# Design review: a minibinder against an Actinomycetota HNH nuclease domain-containing protein

The target was an HNH nuclease domain-containing protein from Actinomycetota.

Target sequence: MEATQRATPADAPATVVEFARSYNERIVRQRHHQPLFRSAVIHAYERKCAVCRLPFTELLDAAHIKSDAEGGPAKVANGLALCKIHHGAFDANIIGISPDYVVQVRHSVLETFDGPTLQHAIKEMHGERLRQIPQSRSEKPDRDLLAERFETFRQAS

Starting binder: MIIRIDEDGRITDEQLEEFFEQALDFIDNNGDFFSEEQYEEFHALKDALIQSEDPEEVLRKILEFLERLQ

Computed backbone of the complex, before any changes:
Amino acid sequence: MEATQRATPADAPATVVEFARSYNERIVRQRHHQPLFRSAVIHAYERKCAVCRLPFTELLDAAHIKSDAEGGPAKVANGLALCKIHHGAFDANIIGISPDYVVQVRHSVLETFDGPTLQHAIKEMHGERLRQIPQSRSEKPDRDLLAERFETFRQAS
Amino acid sequence: MIIRIDEDGRITDEQLEEFFEQALDFIDNNGDFFSEEQYEEFHALKDALIQSEDPEEVLRKILEFLERLQ
Repeated sequence: MEATQRATPADAPATVVEFARSYNERIVRQRHHQPLFRSAVIHAYERKCAVCRLPFTELLDAAHIKSDAEGGPAKVANGLALCKIHHGAFDANIIGISPDYVVQVRHSVLETFDGPTLQHAIKEMHGERLRQIPQSRSEKPDRDLLAERFETFRQAS
Repeated sequence: MIIRIDEDGRITDEQLEEFFEQALDFIDNNGDFFSEEQYEEFHALKDALIQSEDPEEVLRKILEFLERLQ
């Protein structure tokens, strides 16, 4: 059955090499999944929201401080455990987190008056420190990444 | 723990996540027996596992770490 053996790559033309390289780059670029990031981040935060300590993992996300698309490192220190409300607020720049671990609320949101969720989950967190962070120094939120992300929050305010 | 293997003989992402969660639970339940150095090693391991793109390497590193704790 020697006729069924594949040709060796030593004779492949340059065009085939360029195609294979381009194909591999597309595969790598499409692989954004970090299956263990969520588990590691939520574990580091003792399965509680960093802002409000909500202790139900079904309602928690592992947020990136600096996104993968912007070159954020795949490390726990680039993660925050946030409940669905605070994760959405963080991504939308409704809240920011300073490099000193202080929650800041967008000024226009502080001037809005509506319902108990806005009041208690968002506005009352303004000026408060994060209530839950990892105990290990190496897992605490990276202050430089927070500073960079916080500048984005300030500019969007 | 039961590791399901796909048709190509590879561990699935779901199985890997399940195994990782079991390792985290083991550490939580046995934390009184770990030195500060072992905790720092575990934290460094978590970051290394997040960065890995090879599920079998992740599984091997988790197993090696757990074995060293015993």

All structures and binding effects described here were computed, not measured.

## Helix 2 and the binder's periphery

The first design combined Q22R and E53S. Binder Gln22, in helix 1, had no lasting target contact, while loop residue Glu53 grazed target Arg31. The pair scored above the starting binder and became the current lead. Arg22 stayed off the target and Ser53 only brushed target His32, so the contacts did not explain the gain.

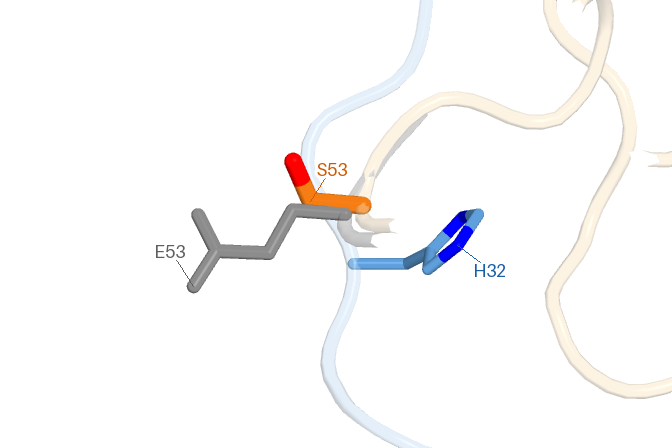
E53S near target His32, with the old side chain gray, the new one orange and target residues blue. These views use one predicted model apiece and draw its polar contacts as dashes; the text follows the consensus of the predictions, so the two can differ.

K46Y and S52D followed. In helix 2, binder Lys46 had rested against target Ala40, hydrogen-bonded to target His43 and formed a salt bridge with target Glu139. Loop residue Ser52 had skimmed target His32 and His33. The predicted effect was strongly negative, and both edits were dropped. The binder could not be placed reliably. Trading a flexible cation for a bulky neutral ring may have broken the polar contacts, although S52D could have contributed.

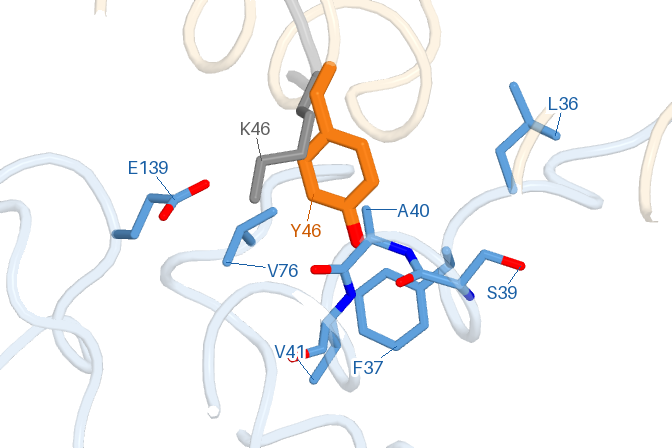
K46Y laid onto the earlier pose, among target Leu36, Phe37, Ser39, Ala40, Val41, Val76 and Glu139.

I3F changed a binder loop residue with no regular target partner. This design scored level with the current lead and was not kept. The pose shifted, bringing binder Pro55 against target Arg31 and binder Arg10 near that same positive charge. Phe3 found no steady contact, so its larger surface probably went unused.

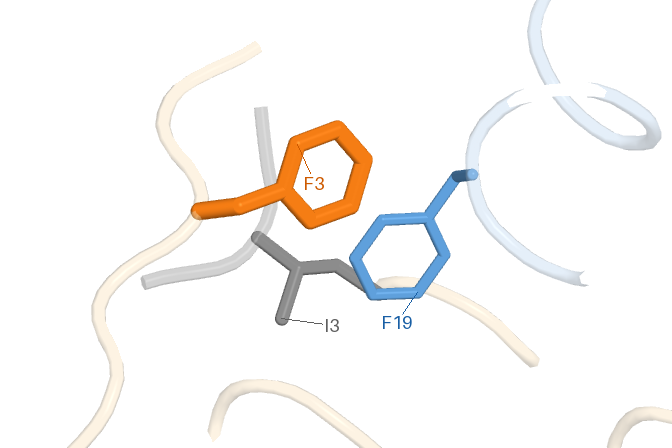
I3F, shown with target Phe19.

I27V shortened binder Ile27, a helix 1 residue that made no persistent contact with the target. The edit was predicted to impair binding and was discarded. No trustworthy pose emerged. Ile27 may have supported the binder's own fold, but the interface offered no explanation.

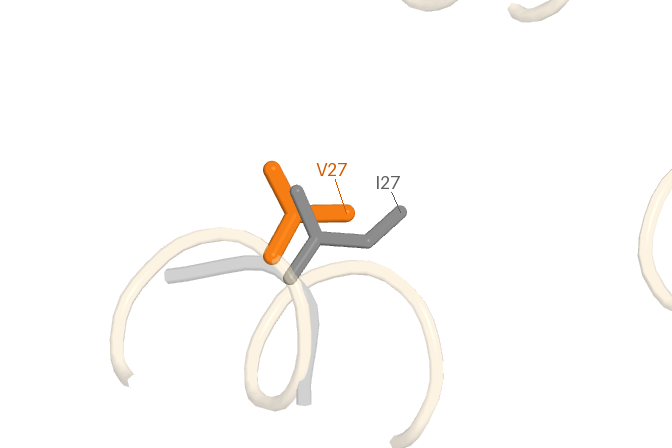
I27V laid onto the earlier pose, with no target residue close enough to draw.

The next design carried I11L, D32S and Q51A. Binder loop residues Ile11 and Asp32 had not engaged the target, whereas Gln51 in helix 2 had leaned on target Ala74 and hydrogen-bonded to its backbone. Together the edits were predicted to stabilize the complex, and all were carried forward.

Leu11 and Ser32 stayed unengaged, and Ala51 hardly reached target Ala74. In the shifted pose, binder Glu40 hydrogen-bonded to target Ser136 and Ser138, and binder Leu49 met target Leu36. Binder Glu21, Phe42 and Val58 lost packing contacts. The new seating may have outweighed those losses, though no single edit could be credited.

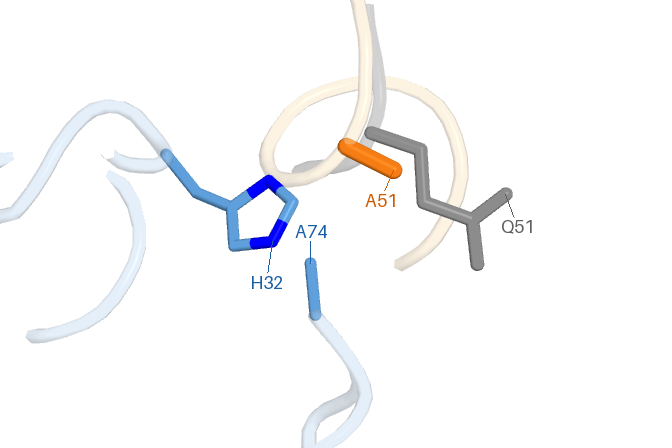
Q51A beside target His32 and Ala74.

E7P, R10K and R22K came as a group. Binder loop residue Glu7 had brushed target Thr4, Arg10 had brushed target Glu25 and Ile27, and Arg22 had no steady partner. The predicted effect was neutral, leaving the current lead in place. The pose moved and none of the new residues held a contact, suggesting that those faint touches had mattered little.

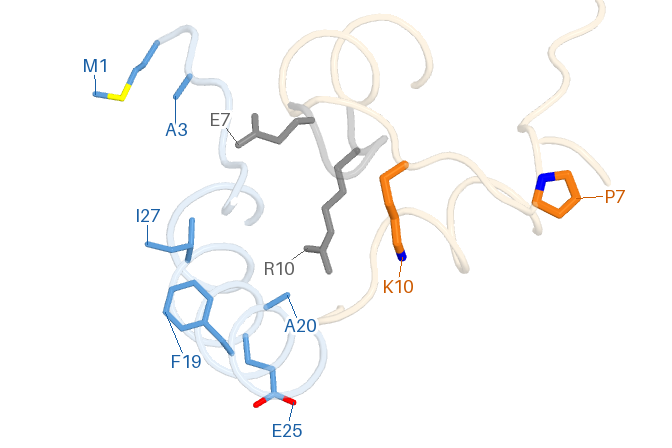
R10K and E7P with target Met1, Ala3, Phe19, Ala20, Glu25 and Ile27.

Another design joined I2Q, L11W and K46N. Binder loop residues Ile2 and Leu11 lay outside the interface, while Lys46 bonded to target His43 and Glu139. It scored far below the current lead and was set aside. No dependable pose was found. Asparagine is shorter than lysine and cannot form a salt bridge, which made K46N a plausible cause, though the loop edits were not ruled out.

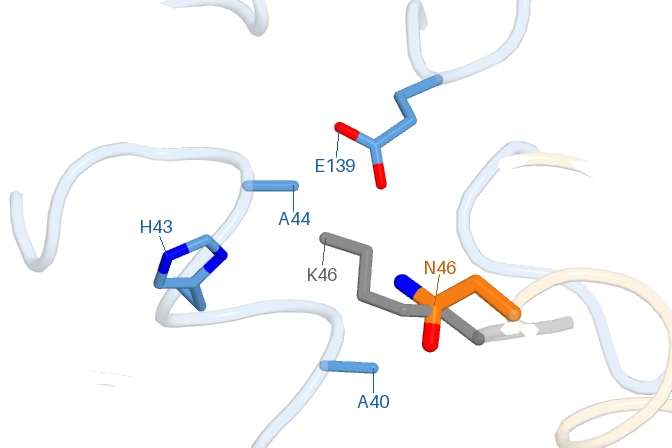
K46N laid onto the earlier pose, near target Ala40, His43, Ala44 and Glu139.

## The contact faces of helices 1 and 2

L16A and E40A trimmed a side chain in each of these helices. Binder Leu16 had lightly touched target Leu36, and Glu40 had hydrogen-bonded to target Ser136 and Ser138. The pair was predicted to destabilize the complex and was not retained. Ala16 settled against target His32 as the binder moved, but Ala40 held no contact. Losing the serine bonds was a likely cost, which could not be separated from that of shrinking Leu16.

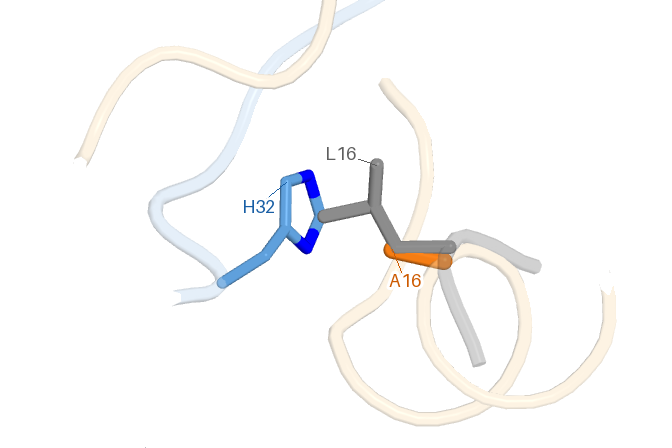
L16A next to target His32.

E17Q removed the charge from binder Glu17, which lay against target Pro35 from helix 1. The edit was predicted to improve binding, and this design became the current lead. Gln17 kept the proline contact and added a hydrogen bond to target Ser39, while a pose shift brought binder Pro55 onto target His32. A neutral side chain able to donate hydrogen bonds apparently suited this spot better than a carboxylate.

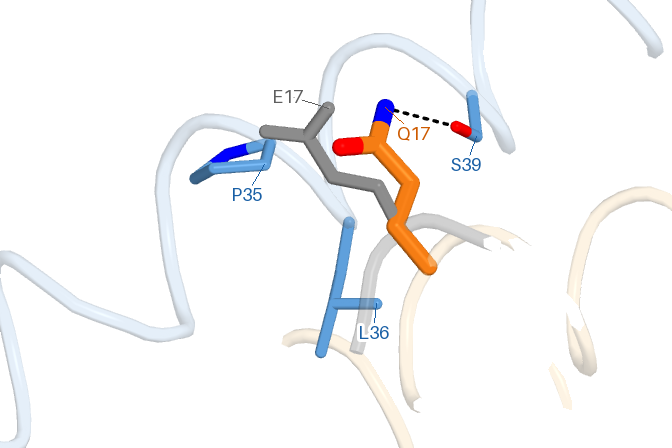
E17Q with target Pro35, Leu36 and Ser39.

One helical turn along, F20L replaced a binder ring that spanned target Leu36, Ser39 and Ala40. The design scored well below the current lead, a large loss, so Phe20 stayed. Leu20 reached only target Leu36. The shifted binder also lost Asp13's salt bridge to target Arg31, Lys46's hydrogen bond to target His43 and Pro55's contact with target His32. Leucine was probably too small to fill the patch and keep the binder seated.

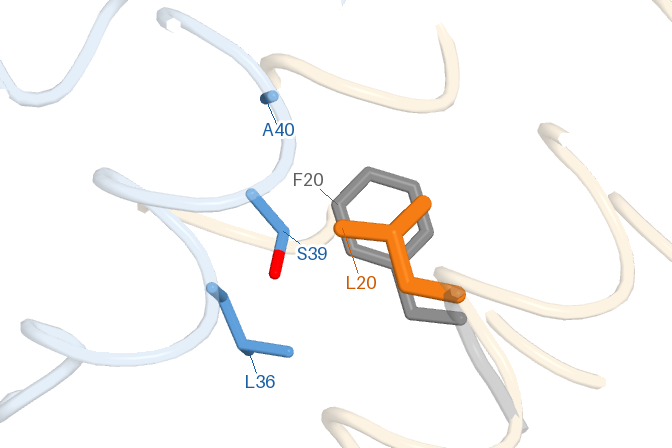
F20L facing target Leu36, Ser39 and Ala40.

K46R kept the positive charge at the binder position that bonded to target His43 and Glu139. It was predicted to impair binding severely and was rejected. In an altered pose, Arg46 retained the salt bridge and pressed against target Ala40, Val76 and Glu139, but made no hydrogen bond to target His43. Charge alone seemed insufficient, and lysine's compact tip may have fitted between these partners better than the broad guanidinium group.

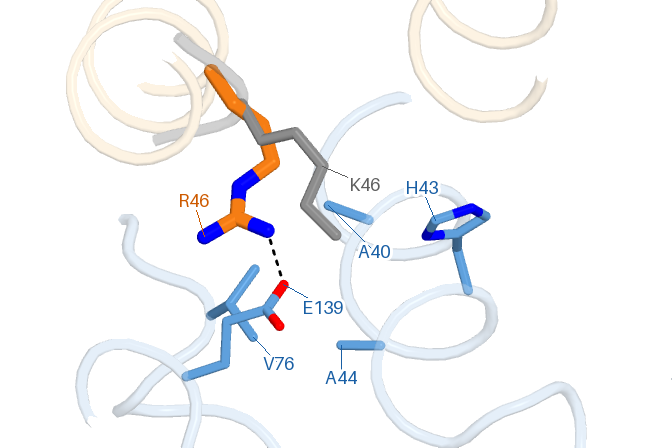
K46R among target Ala40, His43, Ala44, Val76 and Glu139.

## Helix 1 and its flanking loops

F34M altered the binder loop after helix 1, where Phe34 had no sustained target contact. The predicted effect was positive, and the edit joined the current lead. Met34 made no such contact either. The pose shifted, so an indirect effect on helix placement was possible, but no contact accounted for the gain.

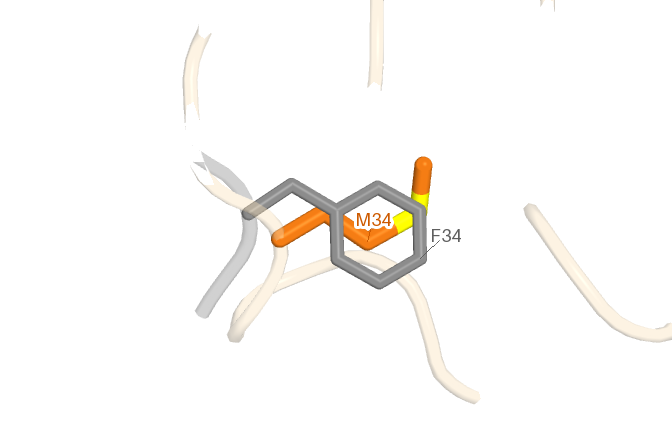
F34M, with no target residue near enough to show.

T12S was then combined with F20L and I27V. Of the original binder residues, only Phe20 had engaged the target, at Leu36, Ser39 and Ala40. This design scored below the current lead and was dropped. Leu20 again met only target Leu36, while Ser12 and Val27 stayed clear.

As the pose changed, binder Asp28 gained packing against target His43, and binder Glu36 paired with target Arg137. Lost were Gln17's bond to the target Pro35 backbone, Lys46's bond to target His43 and Pro55's contact with target His32. The result fitted the earlier separate losses from F20L and I27V, and left the role of T12S unknown.

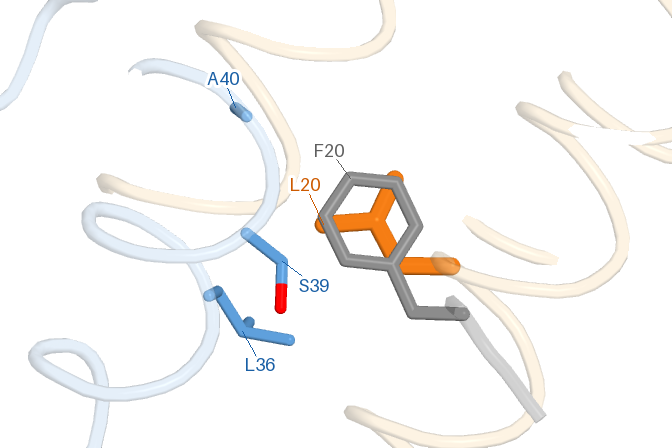
F20L in the combined design, with target Leu36, Ser39 and Ala40.

D28N neutralized binder Asp28 in helix 1, which had hydrogen-bonded to target His43 and formed a salt bridge with target Arg47. The edit was predicted to destabilize the complex greatly, and Asp28 was retained. Asn28 merely grazed target His43. In the new pose, the backbone of binder Leu24 gained a hydrogen bond to that histidine, while the backbone of Ile50 lost its bond to target His33. Because the edit hardly changed size, the carboxylate itself was probably what mattered.

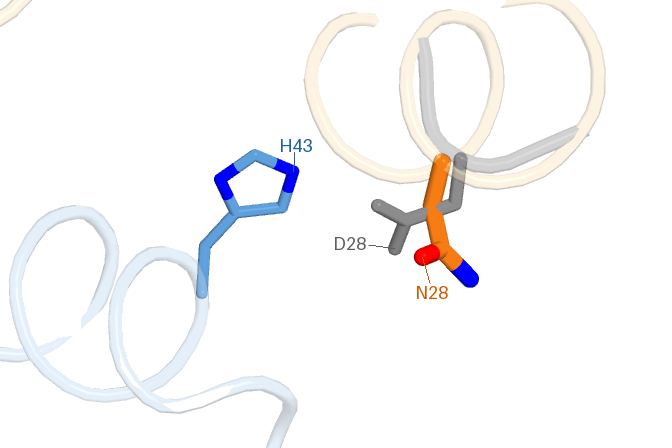
D28N beside target His43.

R10K was tried alone, at a binder loop position that by then had no steady target contact. Predicted binding was essentially unchanged, and the edit was not adopted. Lys10 also stayed free despite a pose shift, as might be expected for a like-charged swap outside the interface.

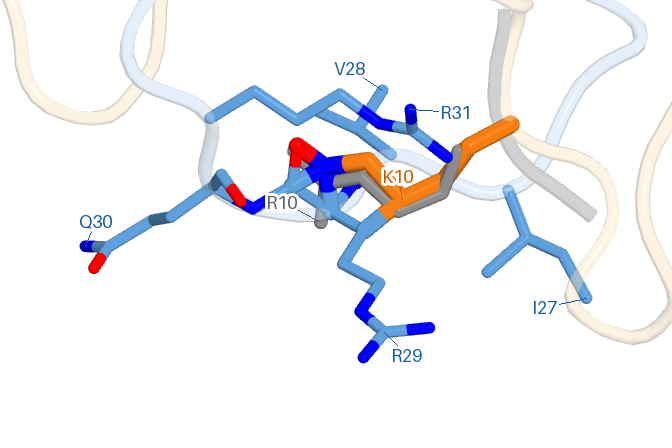
R10K with target Ile27, Val28, Arg29, Gln30 and Arg31.

Q17H replaced binder Gln17, which lay against target Pro35 and hydrogen-bonded to its backbone and to target Ser39. The design scored about the same as the current lead, so Gln17 remained. His17 lost the backbone bond but kept the other contacts, suggesting that these were the more useful part of the interaction.

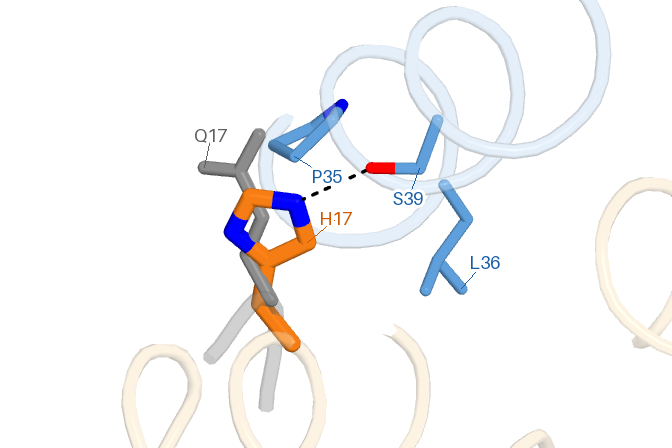
Q17H near target Pro35, Leu36 and Ser39.

## The whole interface

The best design carried I11L, E17Q, Q22R, D32S, F34M, Q51A and E53S. It scored far above the starting binder, and its interface was predicted with confidence.

Final binder: MIIRIDEDGRLTDEQLQEFFERALDFIDNNGSFMSEEQYEEFHALKDALIASSDPEEVLRKILEFLERLQ

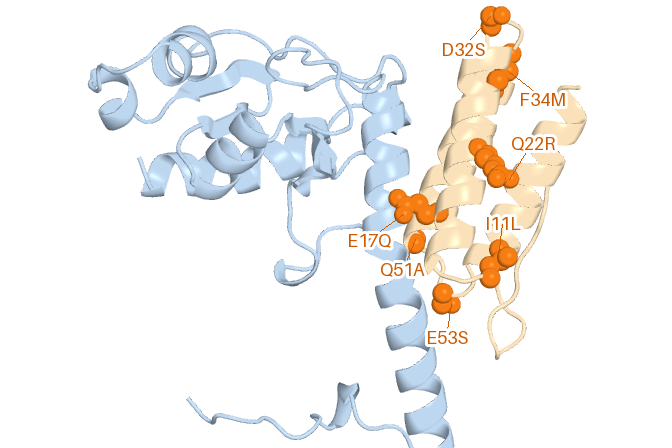
The final complex, with the target pale blue, the binder pale orange and side chains that differ from the start as orange spheres.

Along binder helix 1, the predictions favored phenylalanine at position 20 to cover target Leu36, Ser39 and Ala40, and aspartate at 28 to engage target His43 and Arg47. Position 17 did best with glutamine or histidine reaching target Pro35 and Ser39. In helix 2, they favored lysine at 46 to link target His43 and Glu139 and, less certainly, glutamate at 40 for target Ser136 and Ser138.

Other modelled contacts were never tested by an edit. Binder Leu24, Leu49 and Ile50 supplied hydrophobic packing, binder Asp13 and Asp25 paired with target Arg31 and Arg47 respectively, binder His43 bonded to target Ser136 and Glu139, and binder Asp47 bonded to the backbone of target Val76.

The predictions argued against even conservative edits at the central positions, since F20L, D28N and K46R each caused a large loss alone. They also disfavored shortening binder Ile27, despite its lack of target contacts. They favored keeping that core intact and varying the rim and loops, where edits were more often tolerated or helpful.